The target is an MmcQ-like protein from Streptomyces, with this sequence: MADAEVPLDVLTHLRAVCLSLPDAYEEPAWTGVRWRVRTRTFAHVYRTDLTRSDSPSARAIATEGLTTTLTFRSHGEEFEALTNAGAPFFRVSWGANVVGMRLGADTDTDMDTDTDWSEVAELLTESYCVQAPKRLAAQVMGQVTALPGK

The site spans several strands and the loops beside them, and it mixes aromatic side chains, arginines and small polar residues. The binder is a helical minibinder of 93 residues. None of the structures or outcomes here is measured; all are computed predictions.

The starting binder has this sequence: PTEADLKMQKKMLKEFKKLKKKFKKYLKMPSGEIDDDEFEDDLELYLFILENYQPIFNEENLREKIEISKIVRKLLKRLPQFSEYTELLDKFN

Here is the predicted structure of the unmutated complex.
């Protein structure tokens, strides 16, 4: 019953990253929670049954019952690298240039590695830059890398 | 299915009906007037529903699903920037 809700600790981590980005906002989605800039989604978290996905990589990383799933945007070589990397990443069946990532498995009992929240922060910041208007993306990228000298 | 599952299915059915109206509207519009962000968001929601909420499609709604998918396919032929979605849609036919 309660398995359909995204765990609060997962939401707390995602909010810390997503809401730190310029003009980003959170809203309930058709399922789960998503973060957007203007009219484009750059992060979406929900729980779903990946065992029935049309994506072989999604089925390969599915947990029993519902899997806590983060989706985000990527493109080009990075998209191909992530979707071919294996767990915790997978290709979704419903969106182009959308990467799926398993979060919050019960690592205490299964001895699985905890979610790498530093990696998540990097991935979601990059997803934001893919989706945001160029001026906002450049603002975020300027915080990470200096612009070249004139 | 739980009470939460049934509530979500009812919500997805409402979203599906709204999508039907949106895709019919897009079909009547010149391609250059279609907002790419809005279209892609609607298209992704449609495909998400097709994958994750199959139980909303009974005998009455199945005809609508077929009609909408035909409309979406026509739109994808006009909007080459979304051509990758054609393969995704084909998985559900």
């Amino acid at each position: 019953m309660a398995d359909a809700e995204v765990p609060l600790d997962v939401l707390t981590h995602l909010r810390a990253v997503c809401l730190s980005l310029p003009d980003a906002y959170e809203e309930p989605a058709w399922t789960g929670v998503r973060w957007r800039v203007r009219t484009r989604t750059f992060a979406h978290v929900y729980r779903t049954d990946l065992t029935r996905s049309d994506s072989p990589s999604a089925r390969a990383i599915a947990t029993e019952g519902l899997t806590t799933t983060l989706t985000f945007r990527s493109h080009g070589e990075e998209f191909e690298a992530l979707t071919n990397a294996g767990a915790p990443f997978f290709r979704v069946s419903w969106g182009a240039n959308v990467v799926g990532m398993r979060l919050g498995a019960d690592t205490d009992t299964d001895m699985d590695t905890d979610t790498d929240w530093s990696e998540v922060a990097e991935l979601l910041t990059e997803s934001y830059c893919v989706q945001a208007p160029k001026r906002l993306a450049a603002q975020v990228m300027g915080q990470v890398t200096a612009l070249p000298g004139k | 299915p739980t009470e939460a599952d049934l509530k979500m299915q009812k919500k997805m059915l409402k979203e599906f009906k709204k999508l039907k109206k949106k895709f019919k509207k897009y079909l009547k519009m010149p391609s250059g007037e279609i907002d790419d962000d809005e279209f892609e968001d609607d298209l992704e929601l449609y495909l998400f529903i097709l994958e994750n909420y199959q139980p909303i499609f009974n005998e009455e709604n199945l005809r609508e699903k077929i009609e909408i998918s035909k409309i979406v396919r026509k739109l994808l032929k006009r909007l080459p920037q979304f051509s990758e979605y054609t393969e995704l849609l084909d998985k559900f036919n």

The binder's helix 2 lies across the site, helix 1 sits beside target Trp30, and helix 4 meets the target loop that carries Trp94. Each variant is made from the best design so far, called the incumbent, and is compared with it.

## Variant 1: Glu51 to Asp

Binder Glu51, on helix 2, hydrogen bonds to target Ser53, Ser93 and the backbone of Asp54, but its negative charge lies close to that of Asp54. Introduced into this binder, Glu51 to Asp is a predicted improvement for binding.

Asp51 keeps the bonds to Ser53 and the Asp54 backbone and now simply rests against Ser93. Binder Glu84 and Lys91 also gain contact with target Ala96 and Asp54, respectively. Being one carbon shorter probably lets the side chain engage this loop with less repulsion. This variant becomes the incumbent.

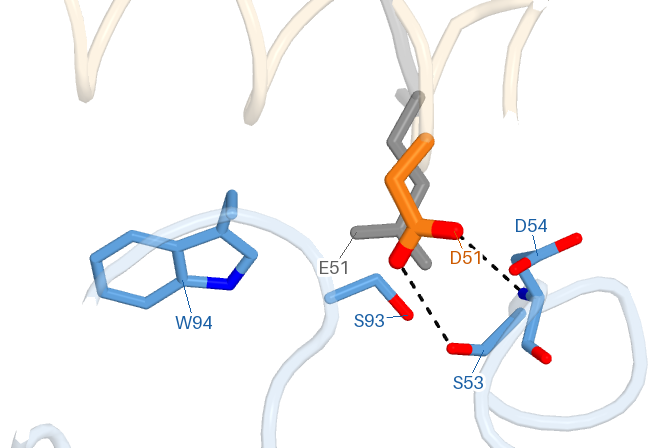
Binder Glu51 to Asp, with the old side chain in gray, the new one in orange, and target Ser53, Asp54, Ser93 and Trp94 in blue. Each close-up shows one of several predicted models, with close polar atoms joined by dashes; the text follows the consensus of the predictions, so the two can differ.

## Variant 2: Leu88 to Asn

Binder Leu88, on helix 4, lies against target Gly95. Introduced into the incumbent, Leu88 to Asn produces a computed loss in binding.

Asn88 hydrogen bonds to the backbone of target Ser93, but the Gly95 contact goes, as does that between binder Lys91 and target Asp54. Glycine leaves a flat patch of backbone for a nonpolar side chain to cover, and the new bond apparently does not make up for uncovering it. Leu88 stays.

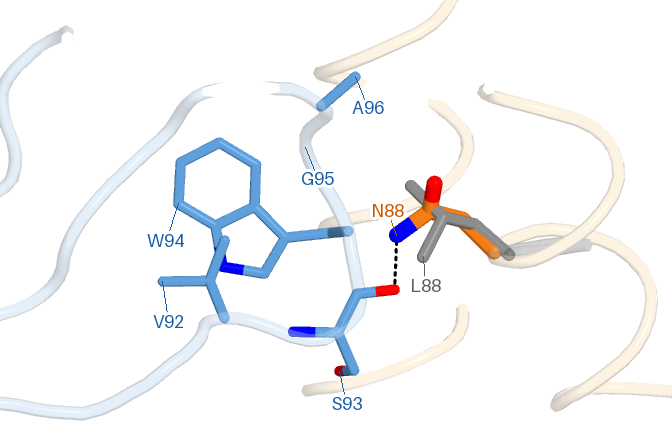
Binder Leu88 to Asn beside the target loop from Val92 to Ala96.

## Variant 3: Asp51 to Glu and Pro55 to Ile

Both mutations fall on helix 2, where binder Asp51 engages target Ser53, Asp54 and Ser93, and Pro55 grazes target Arg52. Once they are introduced, the modelled interaction weakens.

Glu51 resumes its earlier hydrogen bonds, Ile55 makes no lasting contact, and the contacts gained by binder Glu84 and Lys91 disappear. Undoing the first mutation could account for the loss, so the effect of Ile55 is unknown. Neither mutation is kept.

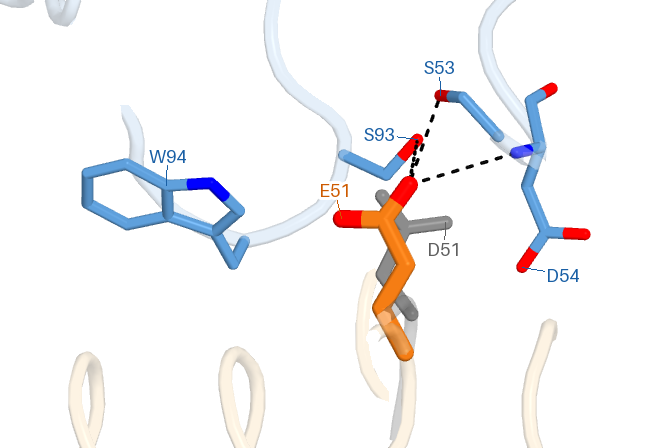
Binder Asp51 to Glu among target Ser53, Asp54, Ser93 and Trp94.

## Variant 4: Asp37 to Asn and Glu44 to Ser

On helix 2, binder Asp37 forms a salt bridge with target Arg40 and a hydrogen bond to Thr39. Binder Glu44 pairs with target Arg73 and lies along Trp94 and Gly95. Together, the mutations are a predicted setback for binding.

Asn37 keeps the Thr39 bond and Ser44 still touches Trp94, but both salt bridges vanish. Removing negative charges opposite arginines is the likely cause, though the cost cannot be divided between the positions. The incumbent stands.

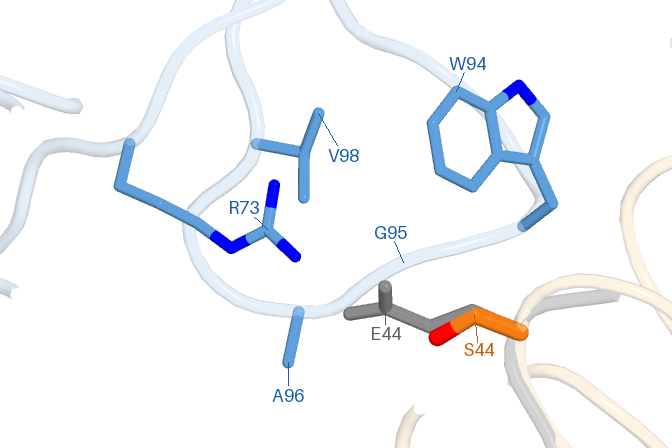
Binder Glu44 to Ser near target Arg73, Trp94 and Gly95.

## Variant 5: Glu44 to Asp and Phe48 to Leu

Binder Glu44 reaches target Arg73, Trp94 and Gly95, while Phe48, a helical turn away, nestles among target Trp30, Thr31, Tyr46 and Trp94. Introduced into the incumbent, this pair produces a large loss in predicted binding.

Asp44 retains the salt bridge but leaves Gly95, and Leu48 no longer reaches Trp30 or Thr31. Some contacts form elsewhere, but binder Asp37 and Asp51 lose their hydrogen bonds to target Thr39 and Ser53. The smaller side chains may underfill the center of the interface, although neither is tested alone. Both are set aside.

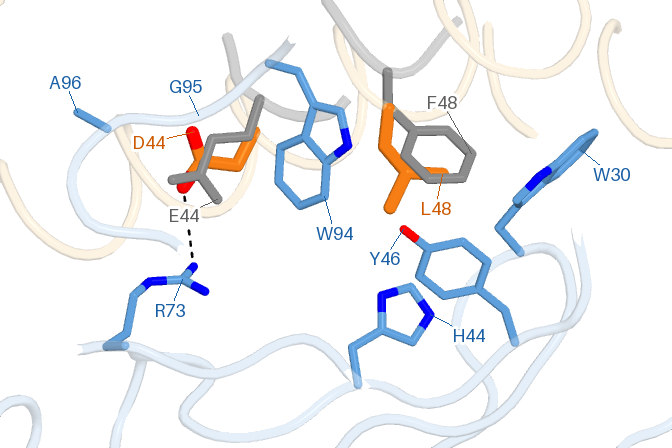
Binder Phe48 to Leu and Glu44 to Asp, with target Trp30, Tyr46, Arg73 and Trp94.

## Variant 6: Asp51 to Gln

Binder Asp51 hydrogen bonds to target Ser53 and the Asp54 backbone. Once Gln replaces it, the predicted interaction weakens sharply.

The variant cannot be placed reliably on the target, so its contacts offer no explanation. Glutamine is as long as glutamate and uncharged, which suggests that removing the repulsion is not enough and that the short carboxylate itself suits this loop. Asp51 remains.

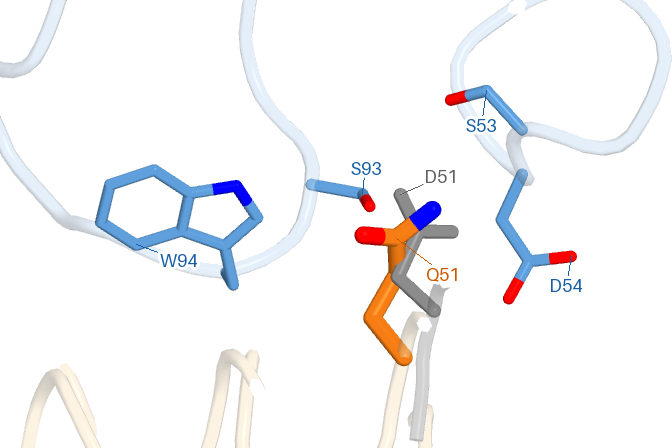
Binder Asp51 to Gln, with target Ser53, Asp54, Ser93 and Trp94.

## Variant 7: Asp41 to Glu

Binder Asp41, on helix 2, forms a salt bridge with target Arg34. Introduced into this binder, Asp41 to Glu is a setback for computed binding.

Glu41 pairs with both Arg34 and Arg36 of the target, so the contacts do not explain the result. A longer, more flexible side chain may cost more to hold in place than the added pairing returns. Asp41 is retained.

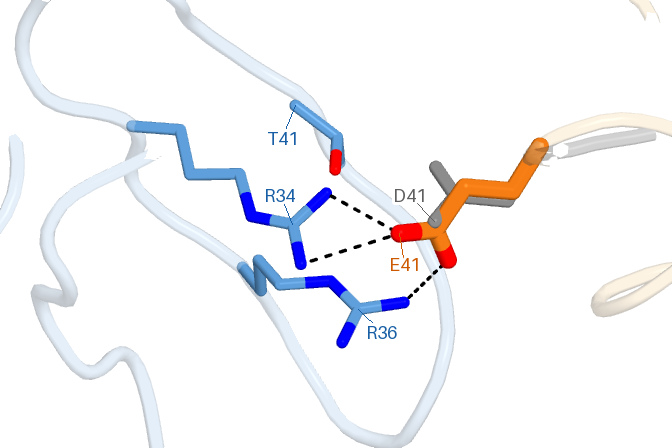
Binder Asp41 to Glu opposite target Arg34, Arg36 and Thr41.

## Variant 8: Leu47 to Lys and Asp51 to Ile

On helix 2, binder Leu47 leans on target Trp94, and Asp51 bonds to the target loop at Ser53 and Asp54. In the incumbent, these mutations produce a large predicted loss in binding.

No trustworthy arrangement of the complex emerges, so any reason is tentative. Lysine brings a charge to a nonpolar contact, and the isoleucine side chain cannot form hydrogen bonds. Either or both could be responsible, and neither is carried forward.

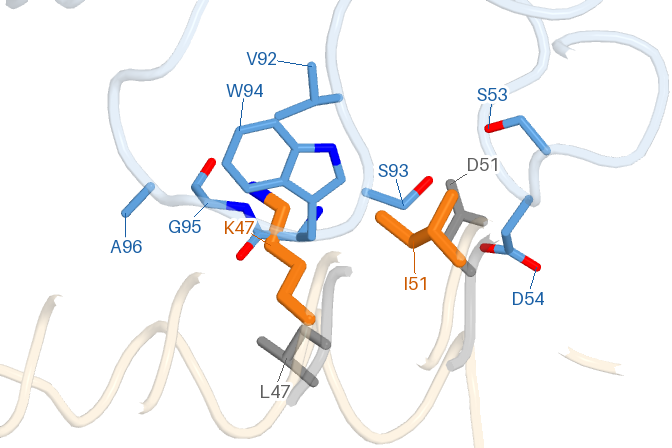
Binder Asp51 to Ile and Leu47 to Lys, laid onto the earlier design's pose near target Ser53, Asp54 and Trp94.

## Variant 9: Phe48 to Met

The ring of binder Phe48 touches target Trp30, Thr31, Tyr46 and Trp94. Once Met is introduced here, the computed interaction weakens.

Met48 still meets the tryptophans and the tyrosine, and it trades Thr31 for target His44. Contacts shift elsewhere, with some gains, but binder Lys11 and Asp37 lose hydrogen bonds and Leu45 leaves target Trp30. A rigid, flat ring probably fits this aromatic pocket better than an aliphatic chain, which is also consistent with the variant carrying Leu48. Phe48 stays.

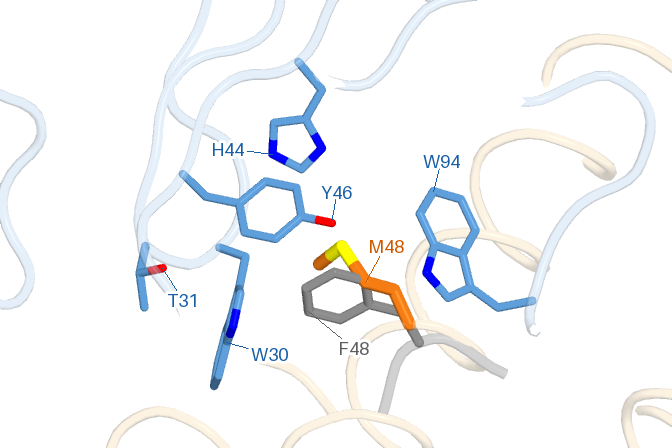
Binder Phe48 to Met among target Trp30, Thr31, His44, Tyr46 and Trp94.

## Variant 10: Asp51 to Pro

Binder Asp51 rests against target Ser93 while bonding to Ser53 and Asp54. Introduced into this binder, Asp51 to Pro is a major setback for predicted binding.

Pro51 touches target Asp54 and Trp94 but makes none of those hydrogen bonds. Proline also lacks a backbone amide hydrogen and may distort helix 2. The incumbent keeps Asp51.

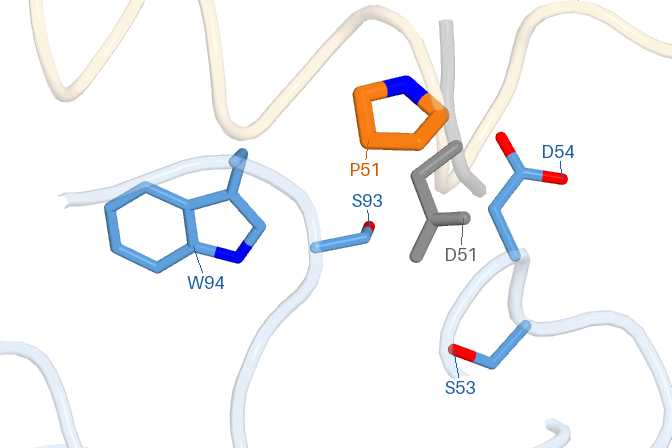
Binder Asp51 to Pro beside target Ser53, Asp54, Ser93 and Trp94.

## Variant 11: Met12 to Ile

Binder Met12, on helix 1, lies against target Trp30. Introduced into the incumbent, Met12 to Ile produces a gain in modelled binding.

Ile12 touches the same tryptophan, and the changes appear around it. Binder Met8 now meets Trp30, Glu15 hydrogen bonds to it, and Asp5 forms a salt bridge with target Arg52. Binder Asp51 and Lys91 give up some contact with target Ser53 and Asp54. The stiffer, branched side chain may seat helix 1 more favorably. This variant becomes the incumbent.

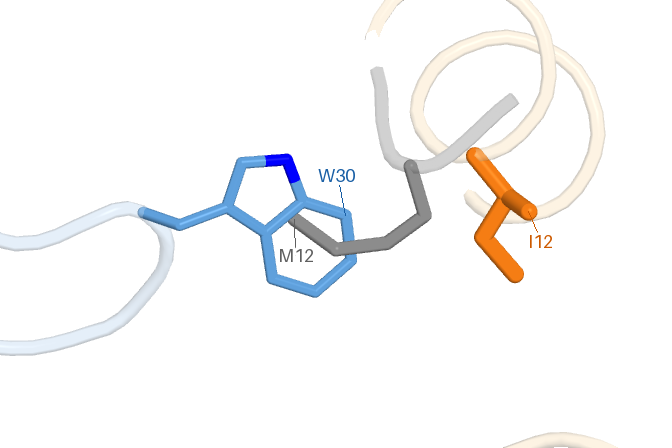
Binder Met12 to Ile next to target Trp30.

## Variant 12: Glu40 to Gln and Ile66 to Ala

Neither binder Glu40, on helix 2, nor Ile66, on helix 3, makes consistent contact with the target. Once both mutations are introduced, the predicted interaction strengthens.

Gln40 only brushes target Arg73, and Ala66 makes no lasting contact, so the interface gives little explanation. Neutralizing position 40 might ease repulsion among the acids of helix 2, but neither mutation can be credited alone. Both pass into the new incumbent.

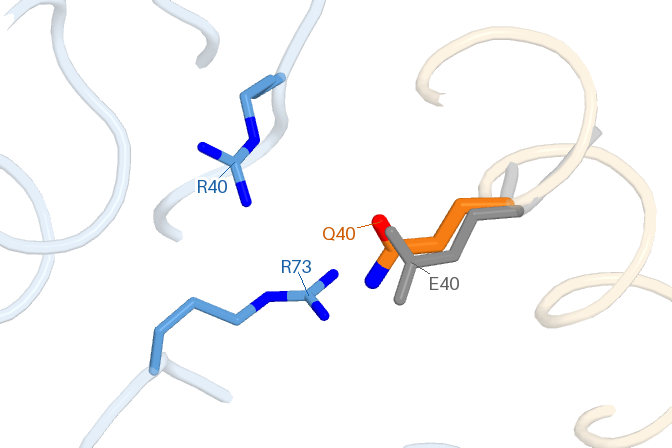
Binder Glu40 to Gln near target Arg40 and Arg73.

## Variant 13: Pro55 to Asp

Binder Pro55 makes only glancing contact with target Arg52. Introduced into this binder, Pro55 to Asp is predicted to be roughly neutral for binding.

Asp55 forms a salt bridge with Arg52. Among other shifts, binder Asp51 loses hydrogen bonds to the target backbone at Asp54 and Ser93, and binder Phe48 loses a contact with target His44. The gains and losses plausibly cancel, and Pro55 is kept.

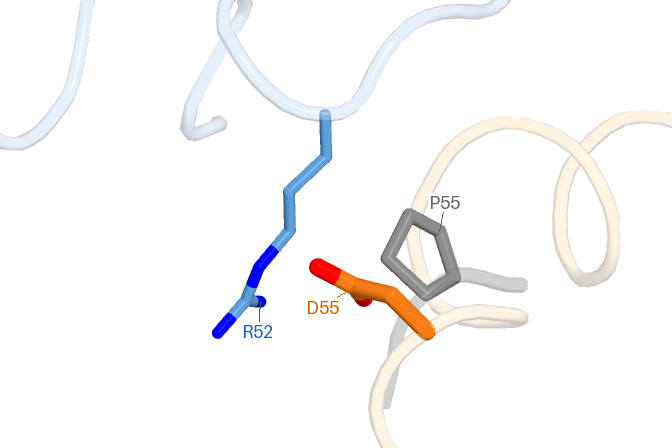
Binder Pro55 to Asp beside target Arg52.

## Variant 14: Glu15 to Ala

Binder Glu15, on helix 1, touches target Trp30 and hydrogen bonds to it. Introduced into the incumbent, Glu15 to Ala produces essentially no net change in computed binding.

Ala15 keeps the contact without the bond, and a few contacts shift along helix 2. The bond may be worth little because water can serve as an alternative partner. The incumbent retains Glu15.

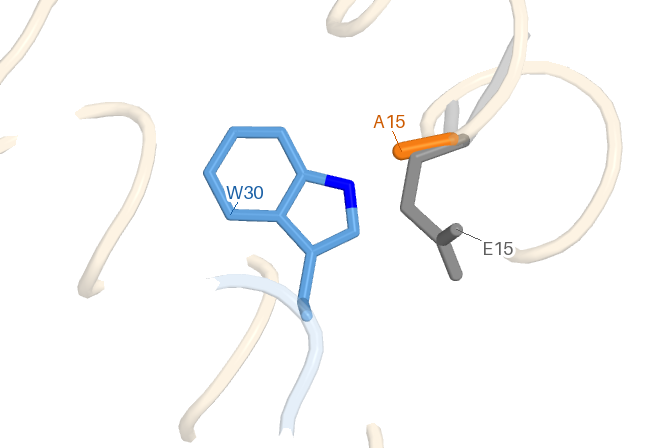
Binder Glu15 to Ala next to target Trp30.

## Variant 15: Tyr85 to Thr and Phe92 to Tyr

On helix 4, binder Tyr85 covers target Gly95 and Ala96, and binder Phe92 lies against target Asp54 and Ser93. Once these mutations are introduced, the interaction is expected to weaken.

Thr85 falls out of regular contact, Tyr92 keeps only Asp54, and binder Asp51 loses hydrogen bonds to the target backbone. Reduced cover over the target's Trp94 loop is a likely reason, though the share of each mutation is unknown. Neither is adopted.

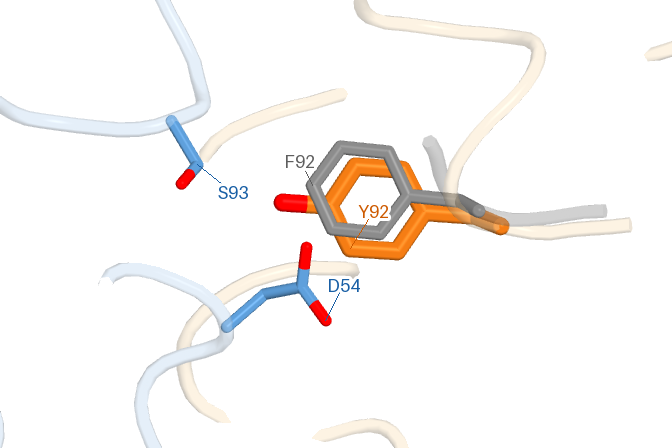
Binder Phe92 to Tyr near target Asp54 and Ser93.

## The best design and what the target favors

The best design of the series is variant 12, which carries Met12 to Ile, Glu40 to Gln, Glu51 to Asp and Ile66 to Ala. Its predicted binding is far better than that of the starting binder, and its interface is modelled with confidence.

Its sequence is: PTEADLKMQKKILKEFKKLKKKFKKYLKMPSGEIDDDEFQDDLELYLFILDNYQPIFNEENLREKAEISKIVRKLLKRLPQFSEYTELLDKFN

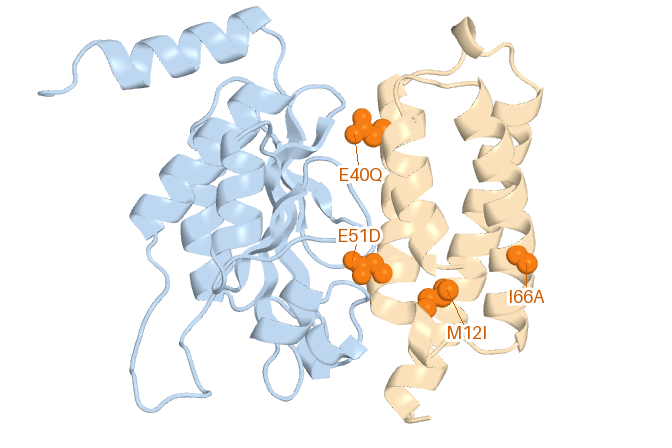
The whole final complex, with the target in pale blue, the binder in pale orange, and side chains that differ from the start as orange spheres.

The predictions favor an interface carried by binder helix 2. Position 48 does best with an aromatic ring among target Trp30, His44, Tyr46 and Trp94. Position 51 does best with a short aspartate that hydrogen bonds around target Ser53, Asp54 and Ser93. Binder Asp37, Asp41 and Glu44 supply acids opposite target Arg40, Arg34 and Arg73, respectively.

On the flanks, the predictions favor nonpolar cover, with binder Ile12 against target Trp30 and the bulky Tyr85, Leu88 and Phe92 over the target loop from Ser93 to Ala96. The evidence for binder positions 37, 44, 85 and 92 comes only from paired mutations, as does the benefit of Gln40 with Ala66.

The predictions argue against longer side chains or proline at binder position 51, aliphatic replacements at 48, a longer acid at 41, and trading leucine for a small polar residue at 88. They also give no reason to pursue an extra salt bridge for its own sake, since those added at positions 41 and 55 bring no predicted gain.